# Mutating a minibinder against a DUF2922 family protein

The target was a DUF2922 family protein from Andreesenia angusta.

Target sequence: MELLRTDLQLEVVLANGEEDKFLIRDVNPEMSDLYVTEMAGIIAETFEIKGQNITRVKDVSIIKTNRVQHELPA

Starting binder: QDLRETRRVKLVLPNPSDDPIAVVFPLEPDDTPDSPELTAIPRFTLTRDEDDDDVFVIDIEDTPEDVDAKRVLIAVRNGGEARKVVVELD

The predicted pose of the binder on its target:
Amino acid sequence: MELLRTDLQLEVVLANGEEDKFLIRDVNPEMSDLYVTEMAGIIAETFEIKGQNITRVKDVSIIKTNRVQHELPA
Amino acid sequence: QDLRETRRVKLVLPNPSDDPIAVVFPLEPDDTPDSPELTAIPRFTLTRDEDDDDVFVIDIEDTPEDVDAKRVLIAVRNGGEARKVVVELD
């Protein structure tokens, strides 16, 4: 198994009440849970989406993309 | 020996905590600092400047596809307050 990429996806609530996503591609796969939480907070405090402030981080997902190669029988 | 390309950014953080936390994103010329989808620089060091207590140095050790970027977006928490800044690379 080969880990190709680790991404961080925030599911957020905007000031207008809409929900949206913030995707951070290619994060350090060795980040601690605390660091992930801190990153999410920093993004929520400093970014706007569609001109709206982020009022809450609803969920944080760590998405790991792996490649598994199998030798096929003839 | 390893031939490493290191890009260095100096960041002024007034009244810095001992452990500021940052996320660094390379910006392409057409990118805006508010894109809801960015690629991070996964490996960098953040160290306090030896000469100025208010300055932190970000050394980006690995800049393969990011070497063409002229700017980085830095989102940083300095103690309790988070802020976002765009810095031009040399």
């Amino acid at each position: 198994m080969e880990l190709l990429r680790t991404d961080l996806q925030l599911e957020v609530v905007l000031a207008n009440g809409e929900e949206d996503k913030f995707l951070i591609r290619d994060v350090n796969p060795e980040m601690s849970d605390l660091y992930v939480t801190e990153m999410a907070g920093i993004i929520a405090e400093t970014f706007e989406i569609k001109g709206q402030n982020i009022t809450r981080v609803k969920d944080v997902s760590i998405i790991k993309t792996n490649r598994v190669q199998h030798e096929l029988p003839a | 020996q390893d031939l490493r390309e290191t890009r260095r950014v100096k960041l002024v953080l007034p009244n810095p905590s001992d452990d500021p936390i940052a996320v660094v994103f390379p910006l392409e010329p057409d990118d805006t600092p508010d894109s809801p989808e960015l690629t991070a620089i996964p490996r960098f060091t953040l160290t306090r400047d030896e000469d100025d207590d208010d300055v932190f140095v970000i050394d980006i050790e690995d800049t393969p596809e990011d070497v063409d970027a002229k700017r980085v977006l830095i989102a940083v928490r300095n103690g309790g307050e988070a802020r976002k800044v765009v810095v031009e690379l040399d």

All structures and binding effects here were computed, and none was checked experimentally.

## Mutant 1: V23F, P42Q

A quick pass on V23F and P42Q predicted stronger binding. On a binder strand, Val23 had touched only target Met39, while the larger Phe also reached helical Tyr35, Glu38 and Ile42. In a binder loop, Pro42 had contacted target Asn28; Gln, whose amide can donate hydrogen bonds, bonded to the backbone of target Asp26 and Val27. Either gain could have outweighed the contacts lost at binder Ile21 and Ala22. This became the working design.

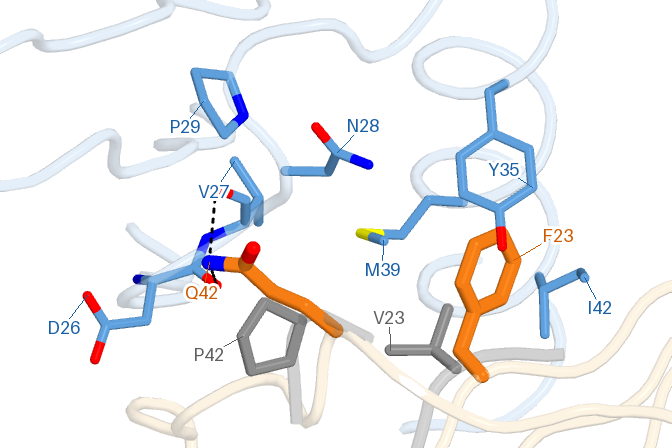
P42Q and V23F near target Asp26 to Pro29, Tyr35, Met39 and Ile42, with old side chains gray, new ones orange and the target blue. These views use one predicted model apiece and draw its polar contacts as dashes; the discussion ignores those that don't recur across predictions.

## Mutant 2: F25L, L38V

With F25L and L38V, predicted affinity fell sharply. The model could not place the binder reliably. Binder Phe25 had rested against target Ile24, while Leu38 touched target Phe22 and Phe47 and paired its backbone with target Leu23 and Arg25. Shrinking both strand residues may have left hydrophobic space unfilled.

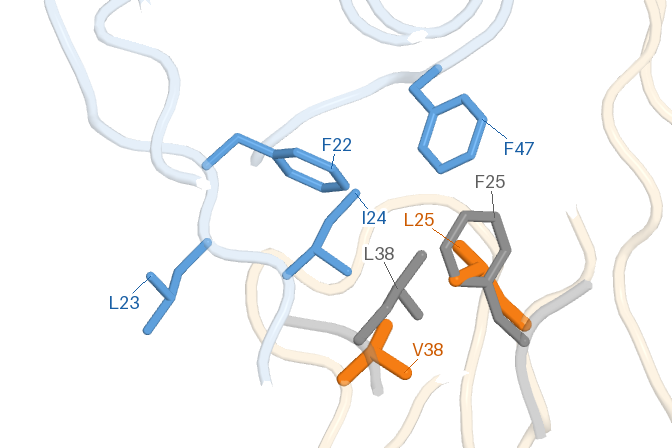
L38V and F25L beside target Phe22, Leu23, Ile24 and Phe47.

## Mutant 3: D34L, E37R

For this binder, D34L with E37R was predicted to hinder binding severely. No dependable complex emerged. Binder Asp34 had hydrogen-bonded to the backbone of target Glu48, which a Leu side chain cannot do. Binder Glu37 had formed a salt bridge with target Arg25, so Arg there plausibly turned attraction into repulsion.

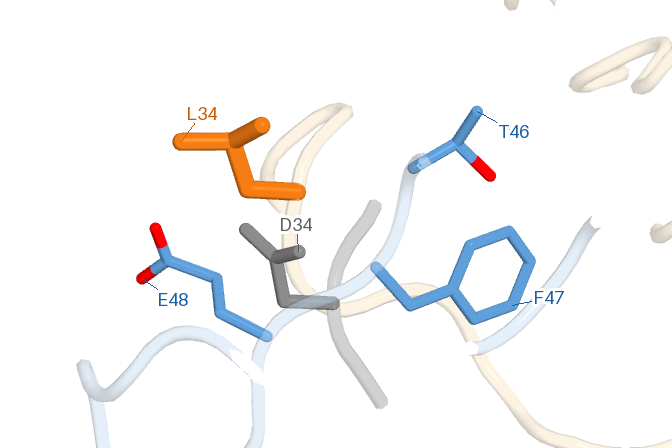
D34L near target Thr46, Phe47 and Glu48.

## Mutant 4: A75L, R83S

The binder with A75L and R83S was a stronger predicted hit than the working design. Its strand residue Ala75 had only grazed target Ile42, whereas Leu reached the hydrophobic patch of Ile42, Ile43 and Phe47. Binder position 83 stayed marginal as either Arg or Ser. That made Leu the likelier contributor, though it was never tested alone. Both mutations were carried forward.

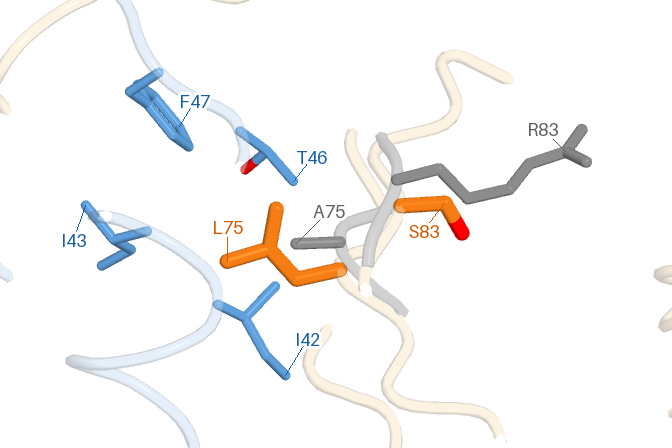
A75L and R83S near target Ile42, Ile43, Thr46 and Phe47.

## Mutant 5: D30G, P36S, E37D

D30G, P36S and E37D together looked binding-neutral in the model. Binder position 30 had no lasting target contact either way. Ser36 kept the proline's backbone bond to target Leu23 and added contact with Ile49, and the shorter Asp37 still paired with target Arg25. The working design stayed as it was.

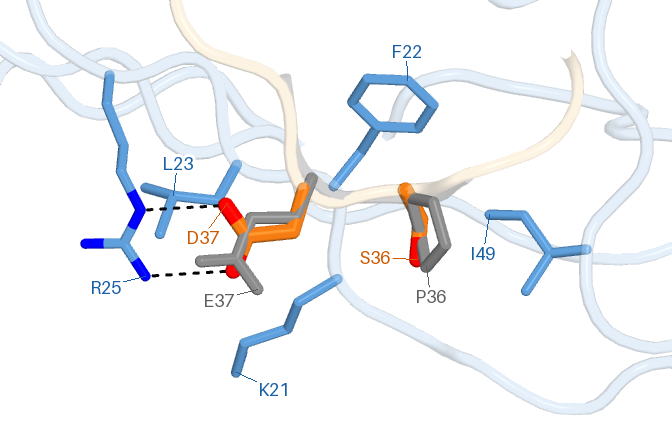
P36S and E37D beside target Lys21, Phe22, Leu23, Arg25 and Ile49.

## Mutant 6: I21V, F23L, A82K

After I21V, F23L and A82K, computed affinity was much worse. Binder Val21 lost the isoleucine's contacts with target Tyr35 and Glu38, and binder Leu23 missed Glu38 and Ile42. Lys82 gained a salt bridge to target Glu45 but gave up the alanine's contact with Ile42. The new charge pair apparently could not make up for thinner coverage of the helix.

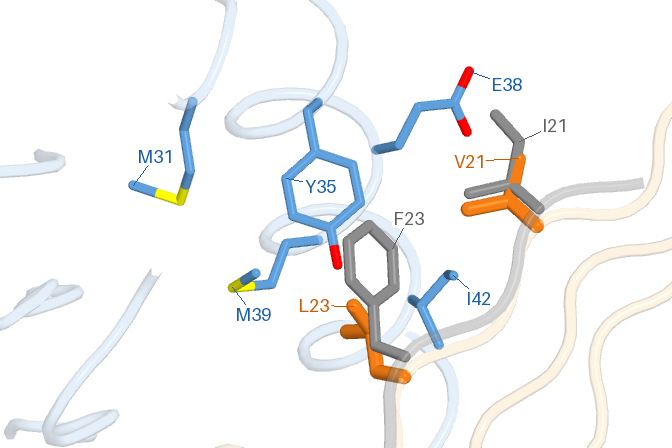
F23L and I21V against target Met31, Tyr35, Glu38, Met39 and Ile42.

## Mutant 7: I21N, D34W, V76M

I21N, D34W and V76M were predicted to hinder binding badly. The binder's placement became uncertain. Asn put a polar group where binder Ile21 had met target Tyr35, and Trp replaced the small Asp that bonded to target Glu48. Binder Val76 had only skimmed target Ile42. No single cause could be isolated.

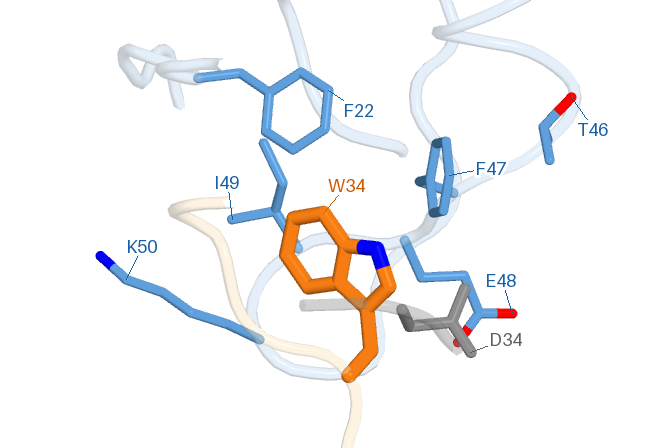
D34W near target Phe22 and Thr46 to Lys50.

## Mutant 8: E37I, L38D, Q42F

Carrying E37I, L38D and Q42F, the binder was a far weaker predicted hit. It had no trustworthy bound structure. The mutations removed the acid facing target Arg25, put a charge beside target Phe22 and took away the amide that bonded to the target loop. Each was a plausible mismatch.

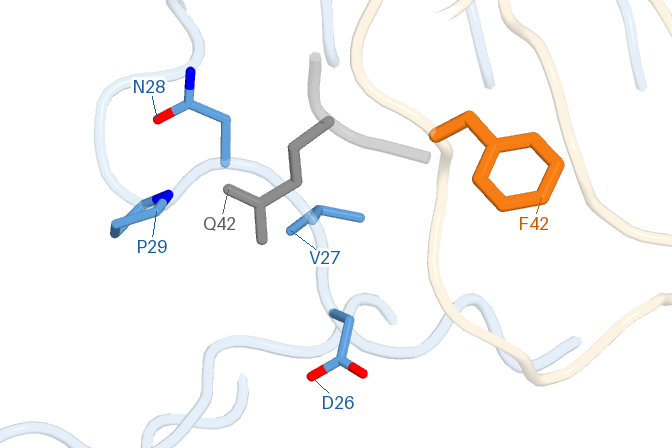
Q42F, laid onto the earlier design's pose, beside target Asp26 to Pro29.

## Mutant 9: L38M, R77H, A82S

A quick pass on L38M, R77H and A82S suggested a large loss in predicted binding. The complex was poorly defined. Binder Arg77 had formed salt bridges with target Glu38 and Glu45, which a shorter, mostly neutral His would struggle to keep. Met38 brought flexibility beside target Phe22, and Ser82 brought polarity beside target Ile42.

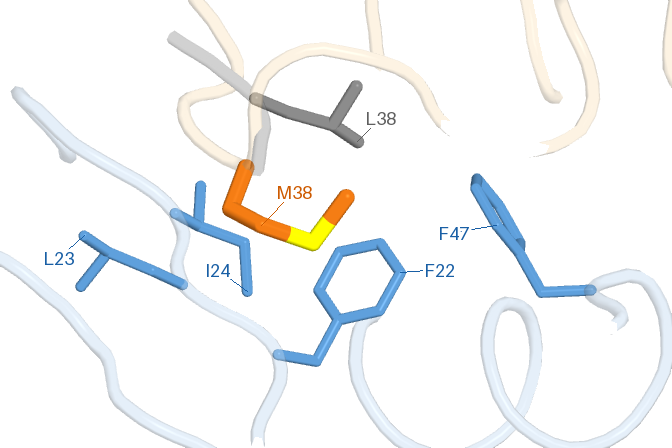
L38M, laid onto the earlier design's pose, near target Phe22 to Ile24 and Phe47.

## Mutant 10: S35W, L38W, R77H

With S35W, L38W and R77H, modelled affinity dropped steeply. No reliable arrangement was found. Binder Ser35 had only brushed target Phe22 and Phe47, and Trp there or at binder position 38 might have crowded the target strand. R77H again put the salt bridges at risk.

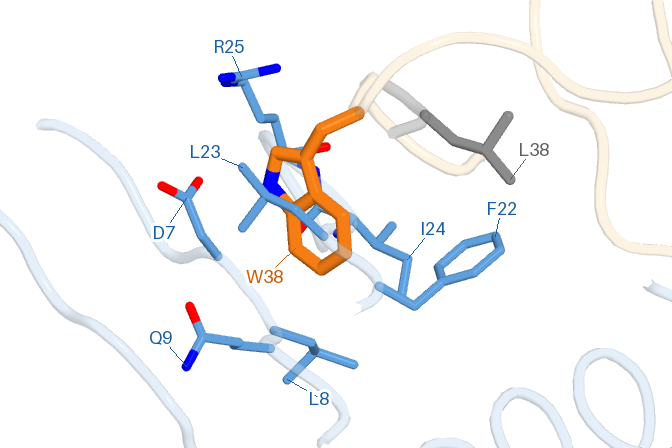
L38W, laid onto the earlier design's pose, near target Asp7 to Gln9 and Phe22 to Arg25.

## Mutant 11: P36S, E37D

For this binder, P36S with E37D was predicted to be binding-neutral. As in mutant 5, the backbone bond to target Leu23 and the salt bridge to target Arg25 survived. The matching outcome suggested that D30G had mattered little. Neither mutation was kept.

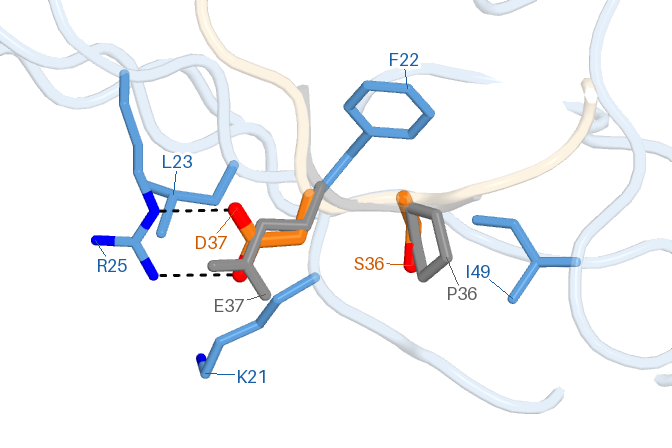
P36S and E37D with target Lys21 to Leu23, Arg25 and Ile49.

## Mutant 12: D2L, E37D

The binder with D2L and E37D was comparable to the working design in predicted binding. Its position 2 made no steady target contact as either residue. Asp37 lost the glutamate's close packing against target Arg25 but kept the salt bridge, so charge seemed to matter more than length. The pair was not adopted.

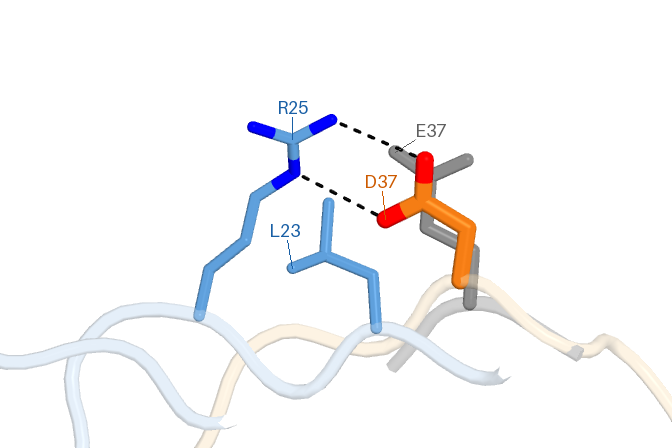
E37D beside target Leu23 and Arg25.

## Mutant 13: I21K, P36N, Q42D

I21K, P36N and Q42D seemed, in the model, to hurt binding. Binder Asn36 added a hydrogen bond to the backbone of target Lys21. However, the Lys at binder position 21 lost target Tyr35, and binder Asp42 touched only Asn28, dropping the glutamine's bonds to target Asp26 and Val27. Those losses probably outweighed the gain.

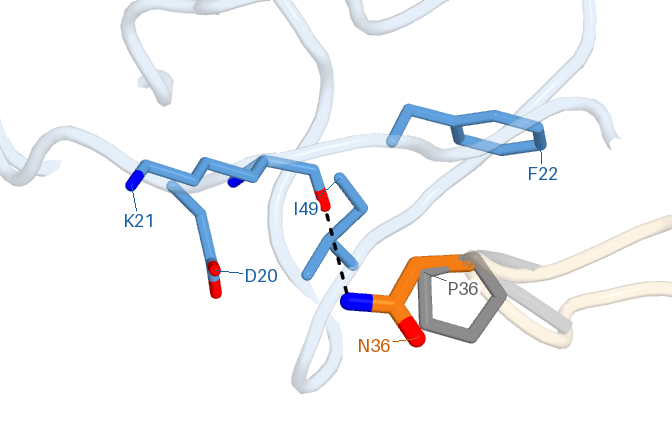
P36N near target Asp20, Lys21, Phe22 and Ile49.

## Mutant 14: D34P, E37L, L75F

Following D34P, E37L and L75F, predicted affinity worsened greatly. The binder found no convincing position. Its side chains at 34 and 37 could no longer bond to target Glu48 and Arg25. Phe75 may also have been too bulky for the hydrophobic patch that Leu had covered.

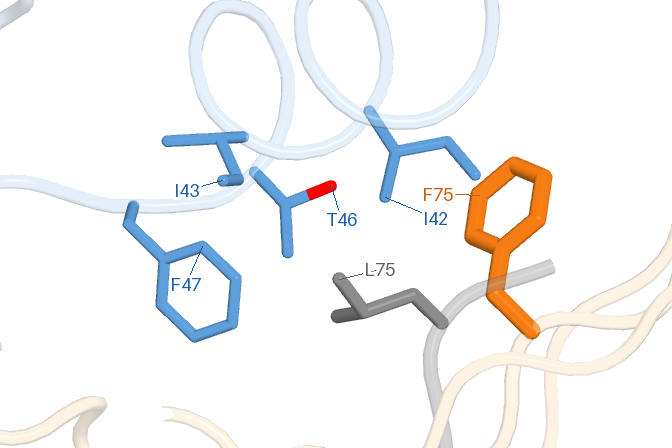
L75F against target Ile42, Ile43, Thr46 and Phe47.

## Mutant 15: S35D, P36T

S35D with P36T was computed to be binding-neutral. Binder position 35 remained at the fringe of target Phe22 and Phe47. Thr36, like Ser before it, kept the backbone bond to target Leu23 and added Ile49, suggesting that the proline ring was dispensable. The working design was unchanged.

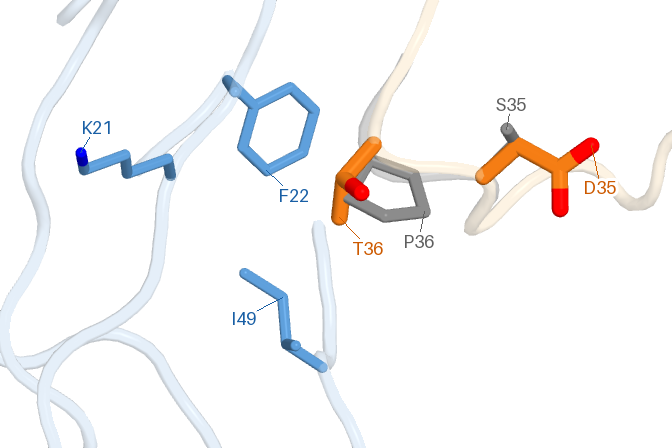
P36T and S35D near target Lys21, Phe22 and Ile49.

## Mutant 16: E37D, Q42R

With E37D and Q42R, the binder was a much weaker predicted hit. Its docking was unresolved. Because E37D had been tolerated repeatedly, suspicion fell on binder Arg42. Although target Asp26 offered an opposite charge, the long side chain may not have fitted the loop as Gln had.

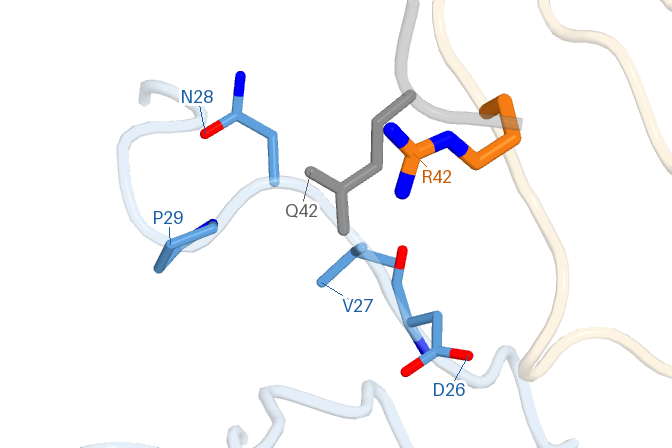
Q42R, laid onto the earlier design's pose, near target Asp26 to Pro29.

## Mutant 17: S35D, E37D, E88R

A quick pass on S35D, E37D and E88R pointed to better predicted binding. Binder Asp35 stayed peripheral, Asp37 kept the salt bridge to target Arg25, and position 88 had no steady target contact before or after. Elsewhere, binder Phe23 gained target Met31, Pro36 gained Ile49, and Gln42 added a hydrogen bond to Asp26. The mutated residues' own contacts did not explain the improvement. All three entered the working design.

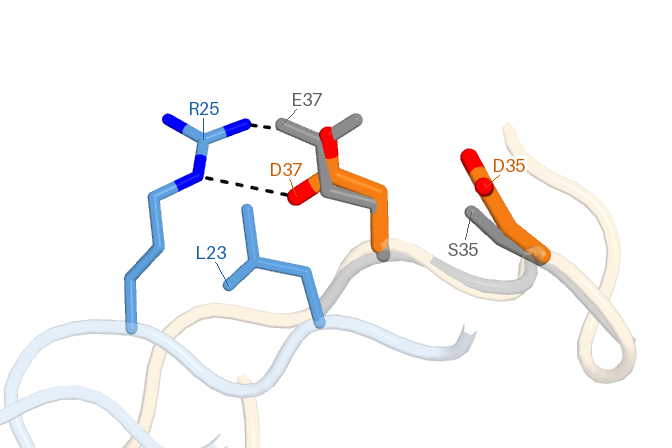
E37D and S35D with target Leu23 and Arg25.

## Mutant 18: F25M, A82I

After F25M and A82I, computed affinity was far lower. The model gave no credible complex. Binder Phe25 had lain against target Ile24 and Met39, where flexible Met might not replace a flat ring. Binder Ala82 had sat against target Ile42 and Glu45, perhaps too closely to admit a branched Ile.

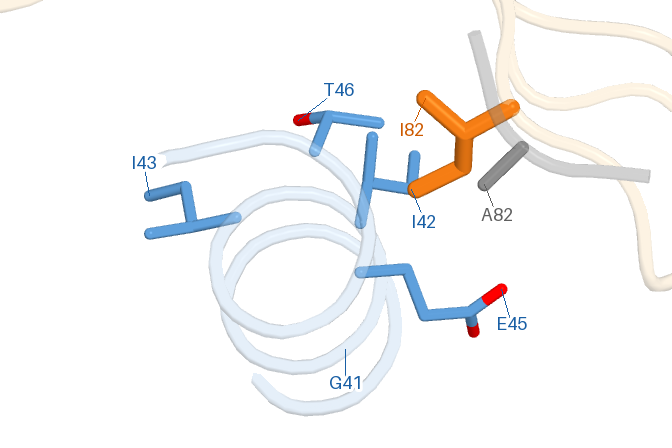
A82I beside target Gly41, Ile42, Ile43, Glu45 and Thr46.

## Mutant 19: L3D, D54T

For this binder, L3D with D54T was predicted to hinder binding. Neither loop position held a target contact before or after. Binder Ile21 lost target Tyr35, Phe23 lost Met31, and Asp34 lost its bond to Glu48, while Pro36 and Leu38 gained contacts. Any effect was presumably indirect.

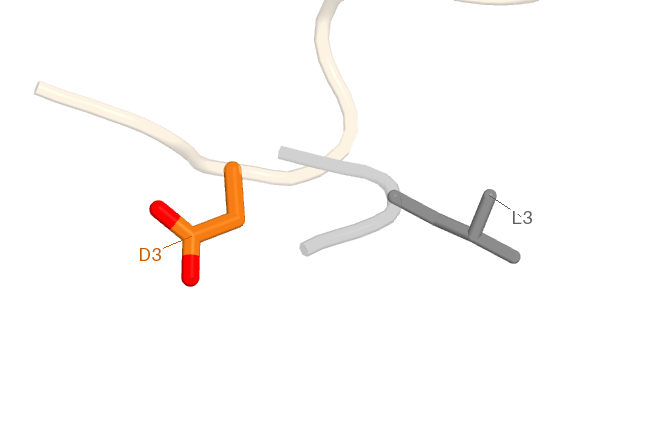
L3D, with the old binder laid onto the new pose and no target residue near enough to draw.

## What the target wants from a binder

Mutant 17 was the best design overall, with far better predicted binding than the start and a confidently modelled interface. It carried V23F, S35D, E37D, P42Q, A75L, R83S and E88R.

Final binder: QDLRETRRVKLVLPNPSDDPIAFVFPLEPDDTPDDPDLTAIQRFTLTRDEDDDDVFVIDIEDTPEDVDAKRVLILVRNGGEASKVVVRLD

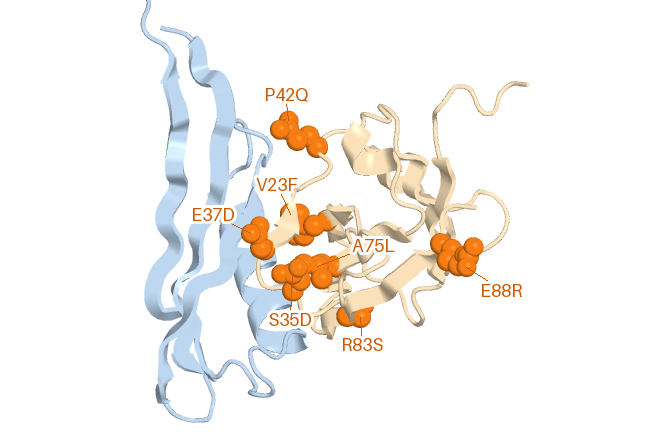
The final complex, with the target pale blue, the binder pale orange and side chains changed from the start as orange spheres.

The predictions favored backbone pairing of binder positions 36, 38 and 40 with target Leu23 and Arg25. Beside it, they favored hydrophobic cover: binder Ile21 and Phe23 on the helix around target Tyr35, Phe25 on Ile24 and Met39, Leu38 on Phe22, Leu75 on Ile42, Ile43 and Phe47, and a small Ala82 against Ile42.

The favored polar residues were Asp or Glu at binder position 37 for target Arg25, Gln42 for the target's Asp26 to Asn28 loop, Asp34 for the Glu48 backbone, and Arg77 for Glu38 and Glu45. Binder Lys84, never varied, bonded to the backbone of target Thr46. Binder position 36 tolerated Ser or Thr.

The predictions argued against shrinking the large hydrophobic anchors or making them polar, removing the acid at binder position 37, putting a charge at 42, or replacing Arg77 with His. Since every mutant combined mutations, these single-position preferences remain inferences.